User: The target is a PAS domain-containing protein from the Patescibacteria group.

Target sequence: MAEDTHHEHLIKELTQLLEPVLTGSPQAVYLYLDDTHKACNQKFADLIGYTSPEEWVANENPIDDVDEEDQERTVKAYMNASTNLKASEEKINLVKKDGEKISVEVIFVPLSYRNEIFVLHFIERR

Starting nanobody, numbered sequentially: DVQLQESGGGSVQAGGSLTLSCTASGLDVGSMIMGWYRQAPGKERELIATITKRRVIVYKDSVQGRFIITRDNTGDNTKSTVTLQMNRLKPEDTAVYYCNTRYMGSSRQTWGQGTRVTVSS

Here is the predicted structure of the unmutated complex.
């Protein structure tokens, strides 16, 4: 409960701070604190078949957007990034809202802000 | 307020098996990442295995194929039990094993008291 309130403030603050990246990037971008506190640009929502960033944020199981065969690698990359604060890159398949699989390259960029770790993801279709 | 209860450690000879158990209790613990770390004397604590609410599993390379993590959540998400089955144990697996919980992306973690595992040659 206190953790949820803290992350609710953080995601709003981070989204505003990173607005130039979210709106100005030529790539699909999302930032992630936890499954219920995340944000993305319209390019990412479009990429995976959501109508809007808000619709994607409402999905409390974003790992389901990753093809089942690639979920372990994705979680491993996240855990390594969040533990070591080191960026990495993975080639994975995403699953769009309509079930279509798409091949992407994801760059994981872990950052520390106010004693929390968030991960910024840059996604490019292959 | 997450509370952890660990069990299952002990001593075995090389090649043997042990099972560790950890139950997390609290509000919405079924949504947390749970896992096991270990710490041998003079070494840093290291990740052994984690499992997410969607049962996505990550193992340390040296235990893959020997250790099996599983998870059982109550329907109301107030209890989550993870089990680590450790097979074909080696002397280098000797350590104190710690249960861990956290939200993905959170720096805030809850640690168990630790469970000693001793593997003799």
């Amino acid at each position: 409960m206190a953790e949820d309130t803290h992350h609710e403030h953080l995601i709003k603050e981070l989204t505003q701070l990173l607005e130039p990246v979210l709106t100005g990037s030529p790539q699909a971008v999302y930032l992630y604190l936890d499954d219920t506190h995340k944000a993305c640009n319209q390019k990412f929502a479009d990429l995976i078949g959501y109508t809007s960033p808000e619709e994607w944020v409402a999905n409390e199981n974003p790992i389901d957007d990753v093809d089942e065969e690639d979920q372990e690698r994705t979680v491993k990359a996240y855990m390594n990034a969040s533990t070591n604060l080191k960026a990495s890159e993975e080639k994975i398949n995403l699953v769009k809202k309509d079930g279509e699989k798409i091949s992407v390259e994801v760059i994981f960029v872990p950052l520390s802000y106010r004693n929390e770790i968030f991960v910024l993801h840059f996604i490019e279709r292959r | 307020d997450v509370q952890l209860q660990e069990s299952g450690g002990g001593s075995v000879q090389a090649g043997g098996s042990l099972t560790l158990s950890c139950t997390a209790s609290g509000l919405d613990v079924g949504s947390m990442i749970m896992g096991w770390y270990r710490q041998a004397p003079g070494k840093e604590r290291e990740l052994i295995a984690t499992i997410t609410k969607r049962r996505v599993i990550v193992y340390k390379d040296s235990v893959q194929g020997r250790f099996i993590i599983t998870r059982d959540n109550t329907g109301d998400n107030t209890k989550s039990t993870v089990t680590l089955q450790m097979n074909r144990l080696k002397p280098e697996d000797t350590a104190v094993y710690y249960c861990n919980t956290r939200y993905m992306g959170s720096s805030r973690q809850t640690w168990g008291q630790g469970t000693r595992v001793t593997v003799s040659s």

Advisor: All structures and binding outcomes here are computed predictions, not measurements.

User: Do R102G and M104L in the binder's CDR3 weaken binding?

Advisor: No, predicted binding looks unaffected, so the starting design remains the parent. Glycine gives up R102's hydrogen bond to target S82. Leucine keeps methionine's packing on target Y32 and Y78 but trades V75 for M79. A loss and a gain may be cancelling.

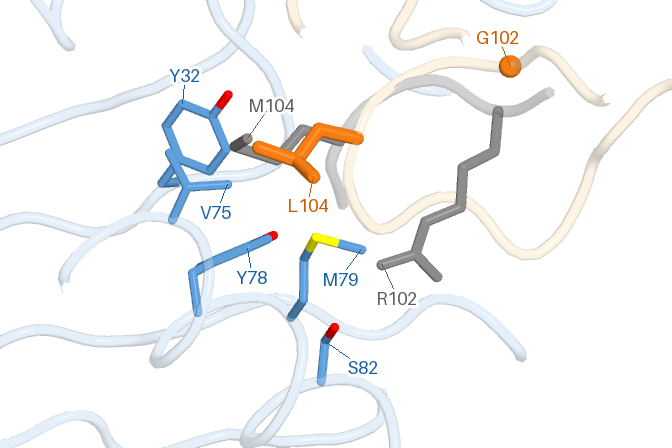
R102G and M104L near target Y32, Y78, M79 and S82, with old side chains gray, new ones orange and target residues blue. Each close-up shows one of several predicted models, with close polar atoms joined by dashes; only those that persist from model to model count as bonds in the text.

User: Are M34L in CDR1 and S106L in CDR3 worth making?

Advisor: Not for binding; no change is expected, and the parent stays. Neither residue at 34 steadily touches the target. L106 replaces a hydrogen bond to target E3 with packing on E3 and H7, while binder G105 gains a backbone bond to target L33.

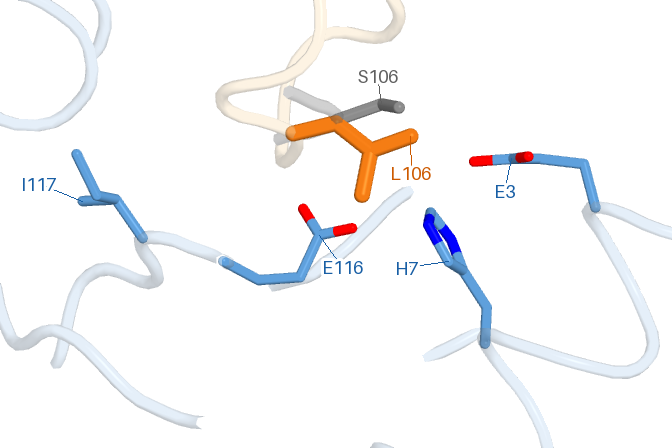
S106L beside target E3, H7, E116 and I117.

User: What is the expected effect of G105I with S106F?

Advisor: They are expected to diminish binding. In the parent, these CDR3 residues hydrogen-bond to target Y78 and E3 respectively; the mutant has no reliable placement. Two bulky groups may crowd the loop, though neither can be blamed individually.

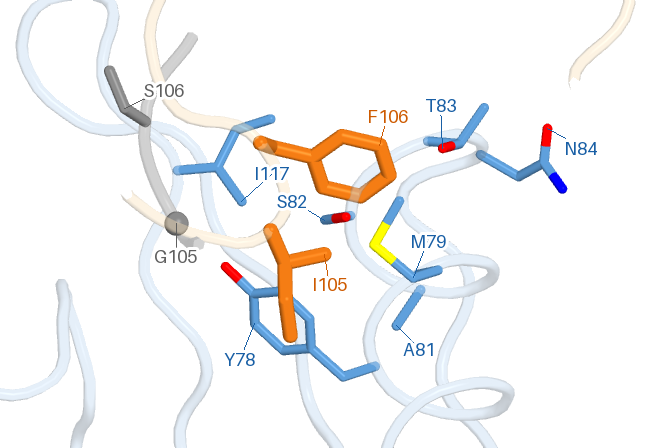
G105I and S106F, laid onto the parent's pose, near target Y78, S82 and I117.

User: How does T52R in CDR2 change affinity?

Advisor: It lowers predicted affinity sharply. Threonine rests against target V75, whereas with arginine the model cannot settle on a complex. A long, charged side chain probably fits this nonpolar contact poorly.

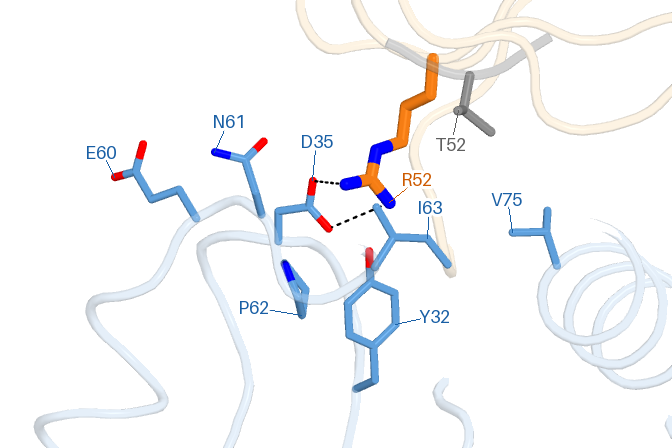
T52R among target Y32, D35, I63 and V75.

User: Does I57L in CDR2 weaken binding?

Advisor: No, predicted binding is about the same, and the parent stays. Both side chains only graze target E72. Binder I33 and V56 gain packing on target M79 and I63, without evident benefit.

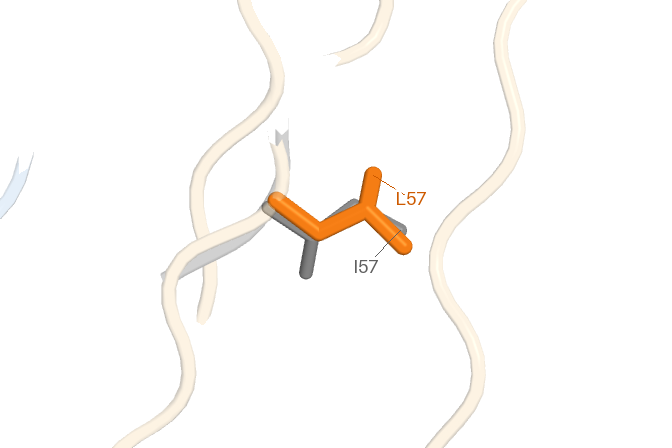
I57L, with no target residue close enough to draw.

User: Is G105W worth making?

Advisor: Probably not; binding is predicted to fall. Glycine's backbone bonds to target Y78, while the tryptophan mutant docks uncertainly. This CDR3 position may need glycine's small size or backbone flexibility.

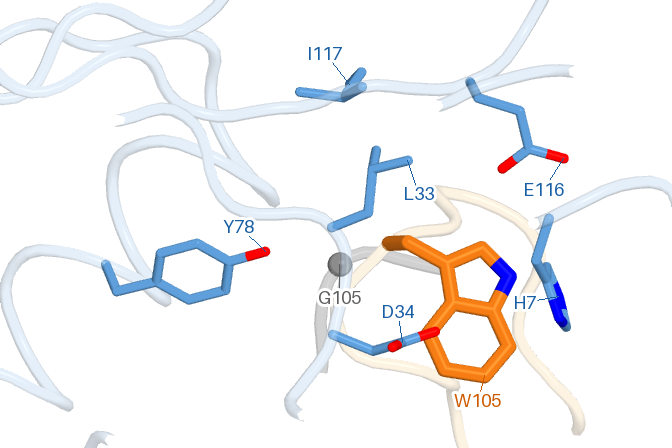
G105W near target L33, D34, Y78 and I117.

User: What should I expect from T52L?

Advisor: Weaker predicted binding. Threonine's contact with target V75 gives way to an uncertain pose. Since greasy leucine and charged arginine both do worse, size may be the problem here.

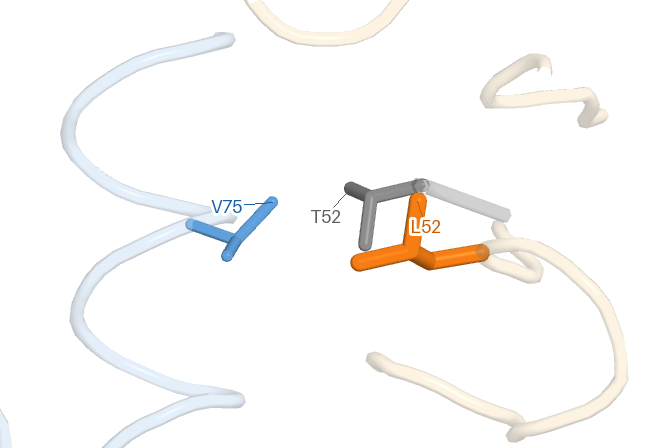
T52L beside target V75.

User: How does M104L alone change affinity?

Advisor: It raises predicted affinity, and this mutant becomes the parent. Leucine touches the same target residues as methionine, Y32, V75 and Y78, but its branched, less flexible side chain may seat the loop better. Binder I33 gains packing on target M79, and G105 a backbone bond to target L33.

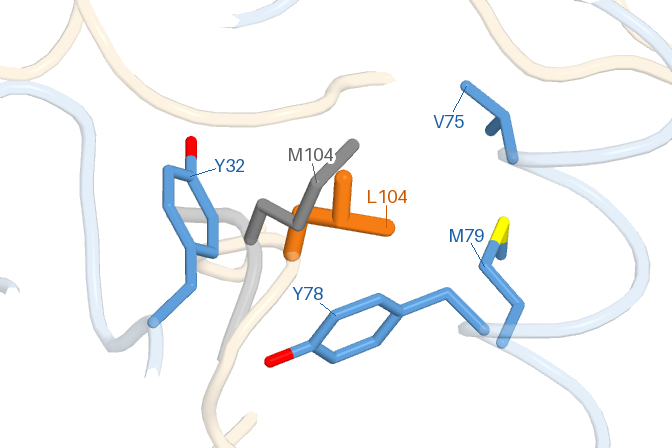
M104L against target Y32, V75, Y78 and M79.

User: Does M32F in CDR1 weaken binding?

Advisor: Yes, it is predicted to. Methionine has no lasting target contact, yet phenylalanine leaves the binder without a dependable pose. The contacts do not explain this.

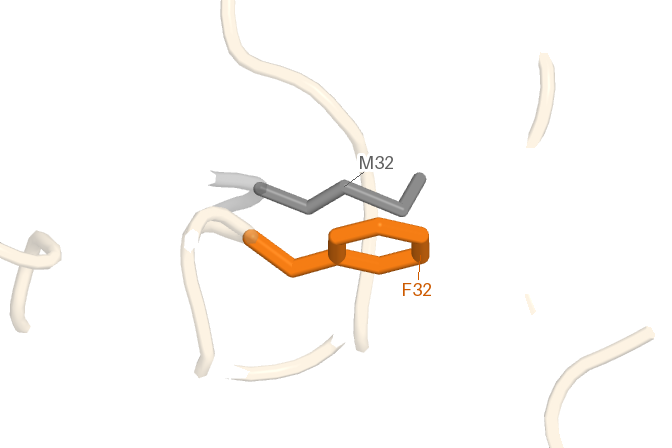
M32F, with no target residue near enough to show.

User: I'm considering S107D in CDR3. Is it worth it?

Advisor: Probably not; a large drop in binding is predicted. Serine packs on target I117 and bonds to its backbone through both main chain and side chain. With aspartate, no convincing complex emerges. Its carboxylate cannot donate a hydrogen bond and may be repelled by target E116.

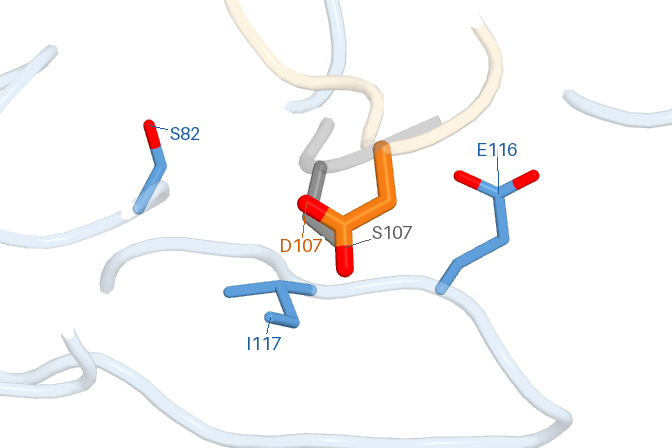
S107D near target S82, E116 and I117.

User: What is the expected effect of R102Q with L104M?

Advisor: They are expected to diminish binding. Glutamine loses arginine's hydrogen bonds to target S82 and T83, and methionine touches target D34 instead of V75. Binder G105 switches its bond from target L33 to Y78, while S106 and S107 lose contacts with target E116 and I117. Undoing the helpful leucine probably contributes; glutamine's share is unclear.

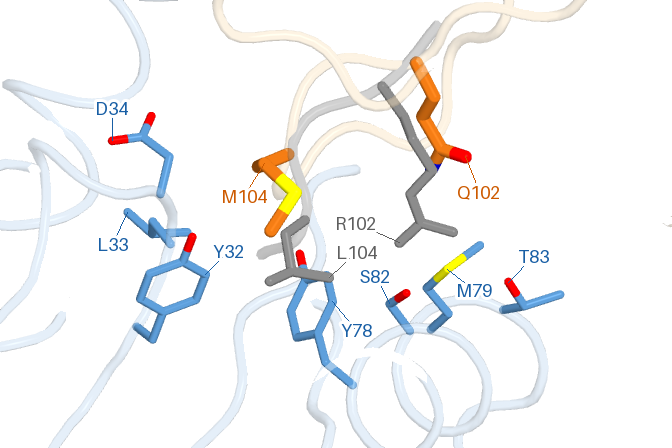
R102Q and L104M near target Y32, Y78, S82 and T83.

User: How do D28N and M34L in CDR1 change affinity?

Advisor: They raise predicted affinity, and both enter the parent. Asparagine removes a negative charge close to target D4, plausibly easing repulsion, though the pair is not separated. Neither new residue touches the target steadily. Binder K53 gains a hydrogen bond to target N61, while Y103 and S106 lose contacts with target E3 and E116.

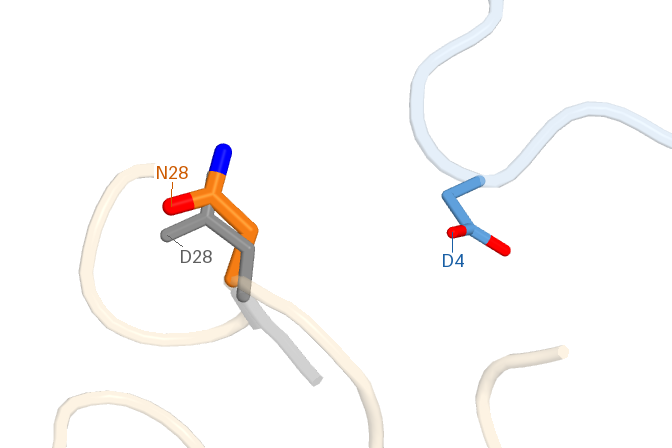
D28N beside target D4.

User: Does V58W in CDR2 weaken binding?

Advisor: Yes, severely, according to the prediction. Valine lies against K76 on a target helix, and the tryptophan mutant finds no clear binding position. The large ring probably does not fit there.

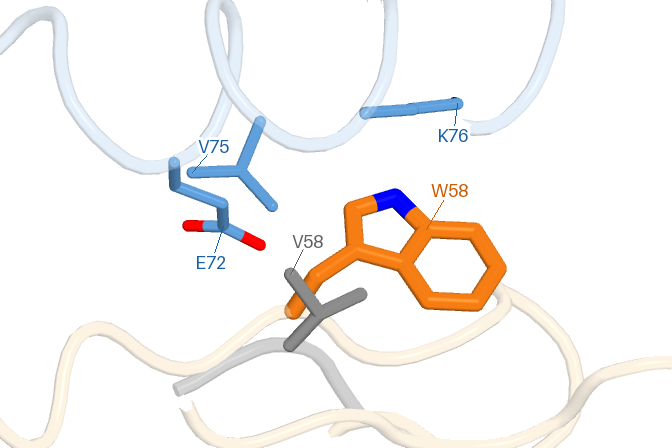
V58W beside target E72, V75 and K76.

User: Is S106G worth making?

Advisor: Probably, yes. A gain in binding is predicted, and this becomes the parent. Serine only brushes the target, whereas glycine forms a backbone bond with I117 on a target strand, perhaps through its extra flexibility. Binder L27, Y103 and L104 gain packing on target M1, E3 and M79 respectively. Binder T52 loses target V75, and R102 its bonds to S82 and T83.

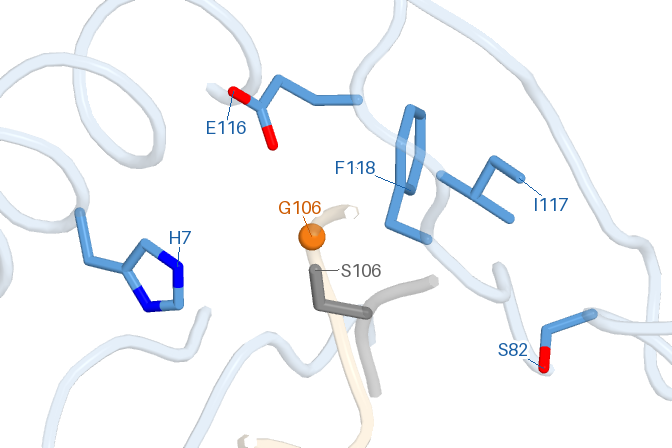
S106G near target H7, E116, I117 and F118.

User: What should I expect from T50L in CDR2 with R108F in CDR3?

Advisor: They are expected to enhance binding, and both are carried forward. Threonine hardly reaches target M79; leucine packs against it, as binder R102 now does. F108 keeps arginine's packing on target E3 but gives up the salt bridge there and the contact with H6. Better burial of M79 may explain the gain, though neither mutation is isolated.

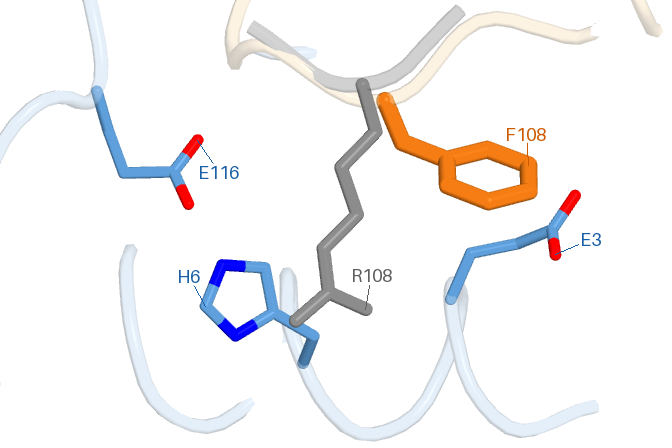
R108F near target E3, H6 and E116.

User: How do L104F and G106S change affinity?

Advisor: They lower predicted affinity greatly. Phenylalanine keeps leucine's contacts with target Y32, Y78 and M79 and adds V75. Serine, however, loses glycine's backbone bond to target I117, and binder Y103 leaves target D34. Extra packing apparently does not compensate.

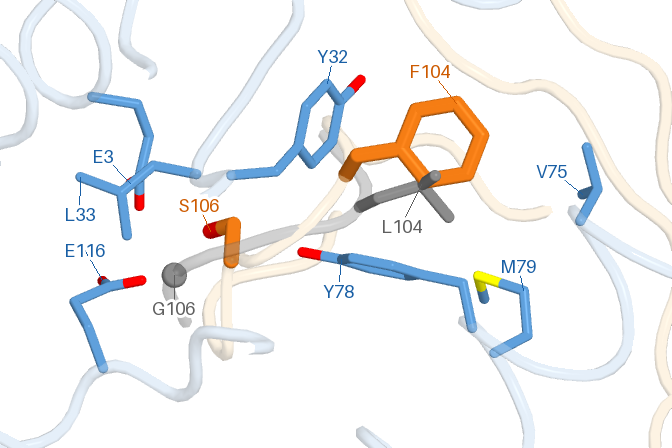
L104F and G106S near target Y32, Y78, M79 and E116.

User: Does G106S alone weaken binding?

Advisor: Yes, a steep fall is predicted. Serine bonds to target E3 in place of glycine's backbone link to I117. Binder G105 also loses its bond to target L33, and R102 its packing on M79. Serine is enough to account for the previous mutant's drop, leaving L104F's own effect unresolved.

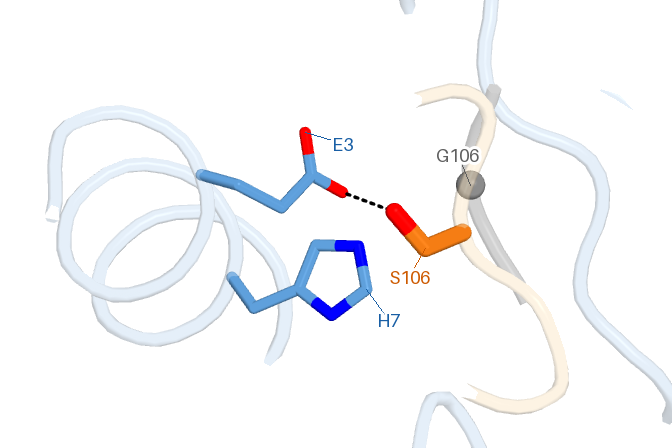
G106S near target E3 and H7, with the parent laid onto the mutant's pose.

User: Which design comes out best, and what does this target want?

Advisor: The best carries D28N, M34L, T50L, M104L, S106G and R108F. It has a confidently modelled interface and is predicted to bind far better than the start.

Final sequence: DVQLQESGGGSVQAGGSLTLSCTASGLNVGSMILGWYRQAPGKERELIALITKRRVIVYKDSVQGRFIITRDNTGDNTKSTVTLQMNRLKPEDTAVYYCNTRYLGGSFQTWGQGTRVTVSS

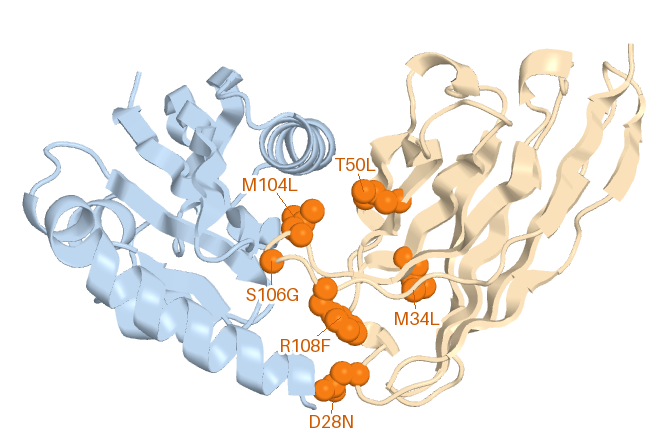
The final complex, with target pale blue, binder pale orange and mutated side chains as orange spheres.

The predictions favor nonpolar packing on target Y32, V75, Y78 and M79, supplied by binder L104, L50, V56 and V58. They also favor glycines at binder 105 and 106, whose backbones bond to target strand residues L33 and I117, followed by S107, which bonds to target E116.

Around this core, binder K53, R54 and D61 form salt bridges with target D35, D64 and K76 respectively, although no mutant tests them. Neutral N28 hydrogen-bonds to target D4, and F108 rests on target E3.

The predictions disfavor larger side chains at binder 52, 58 and 105, phenylalanine at 32, a return to serine at 106, and negative charge at 107 and possibly 28, both near acidic target residues.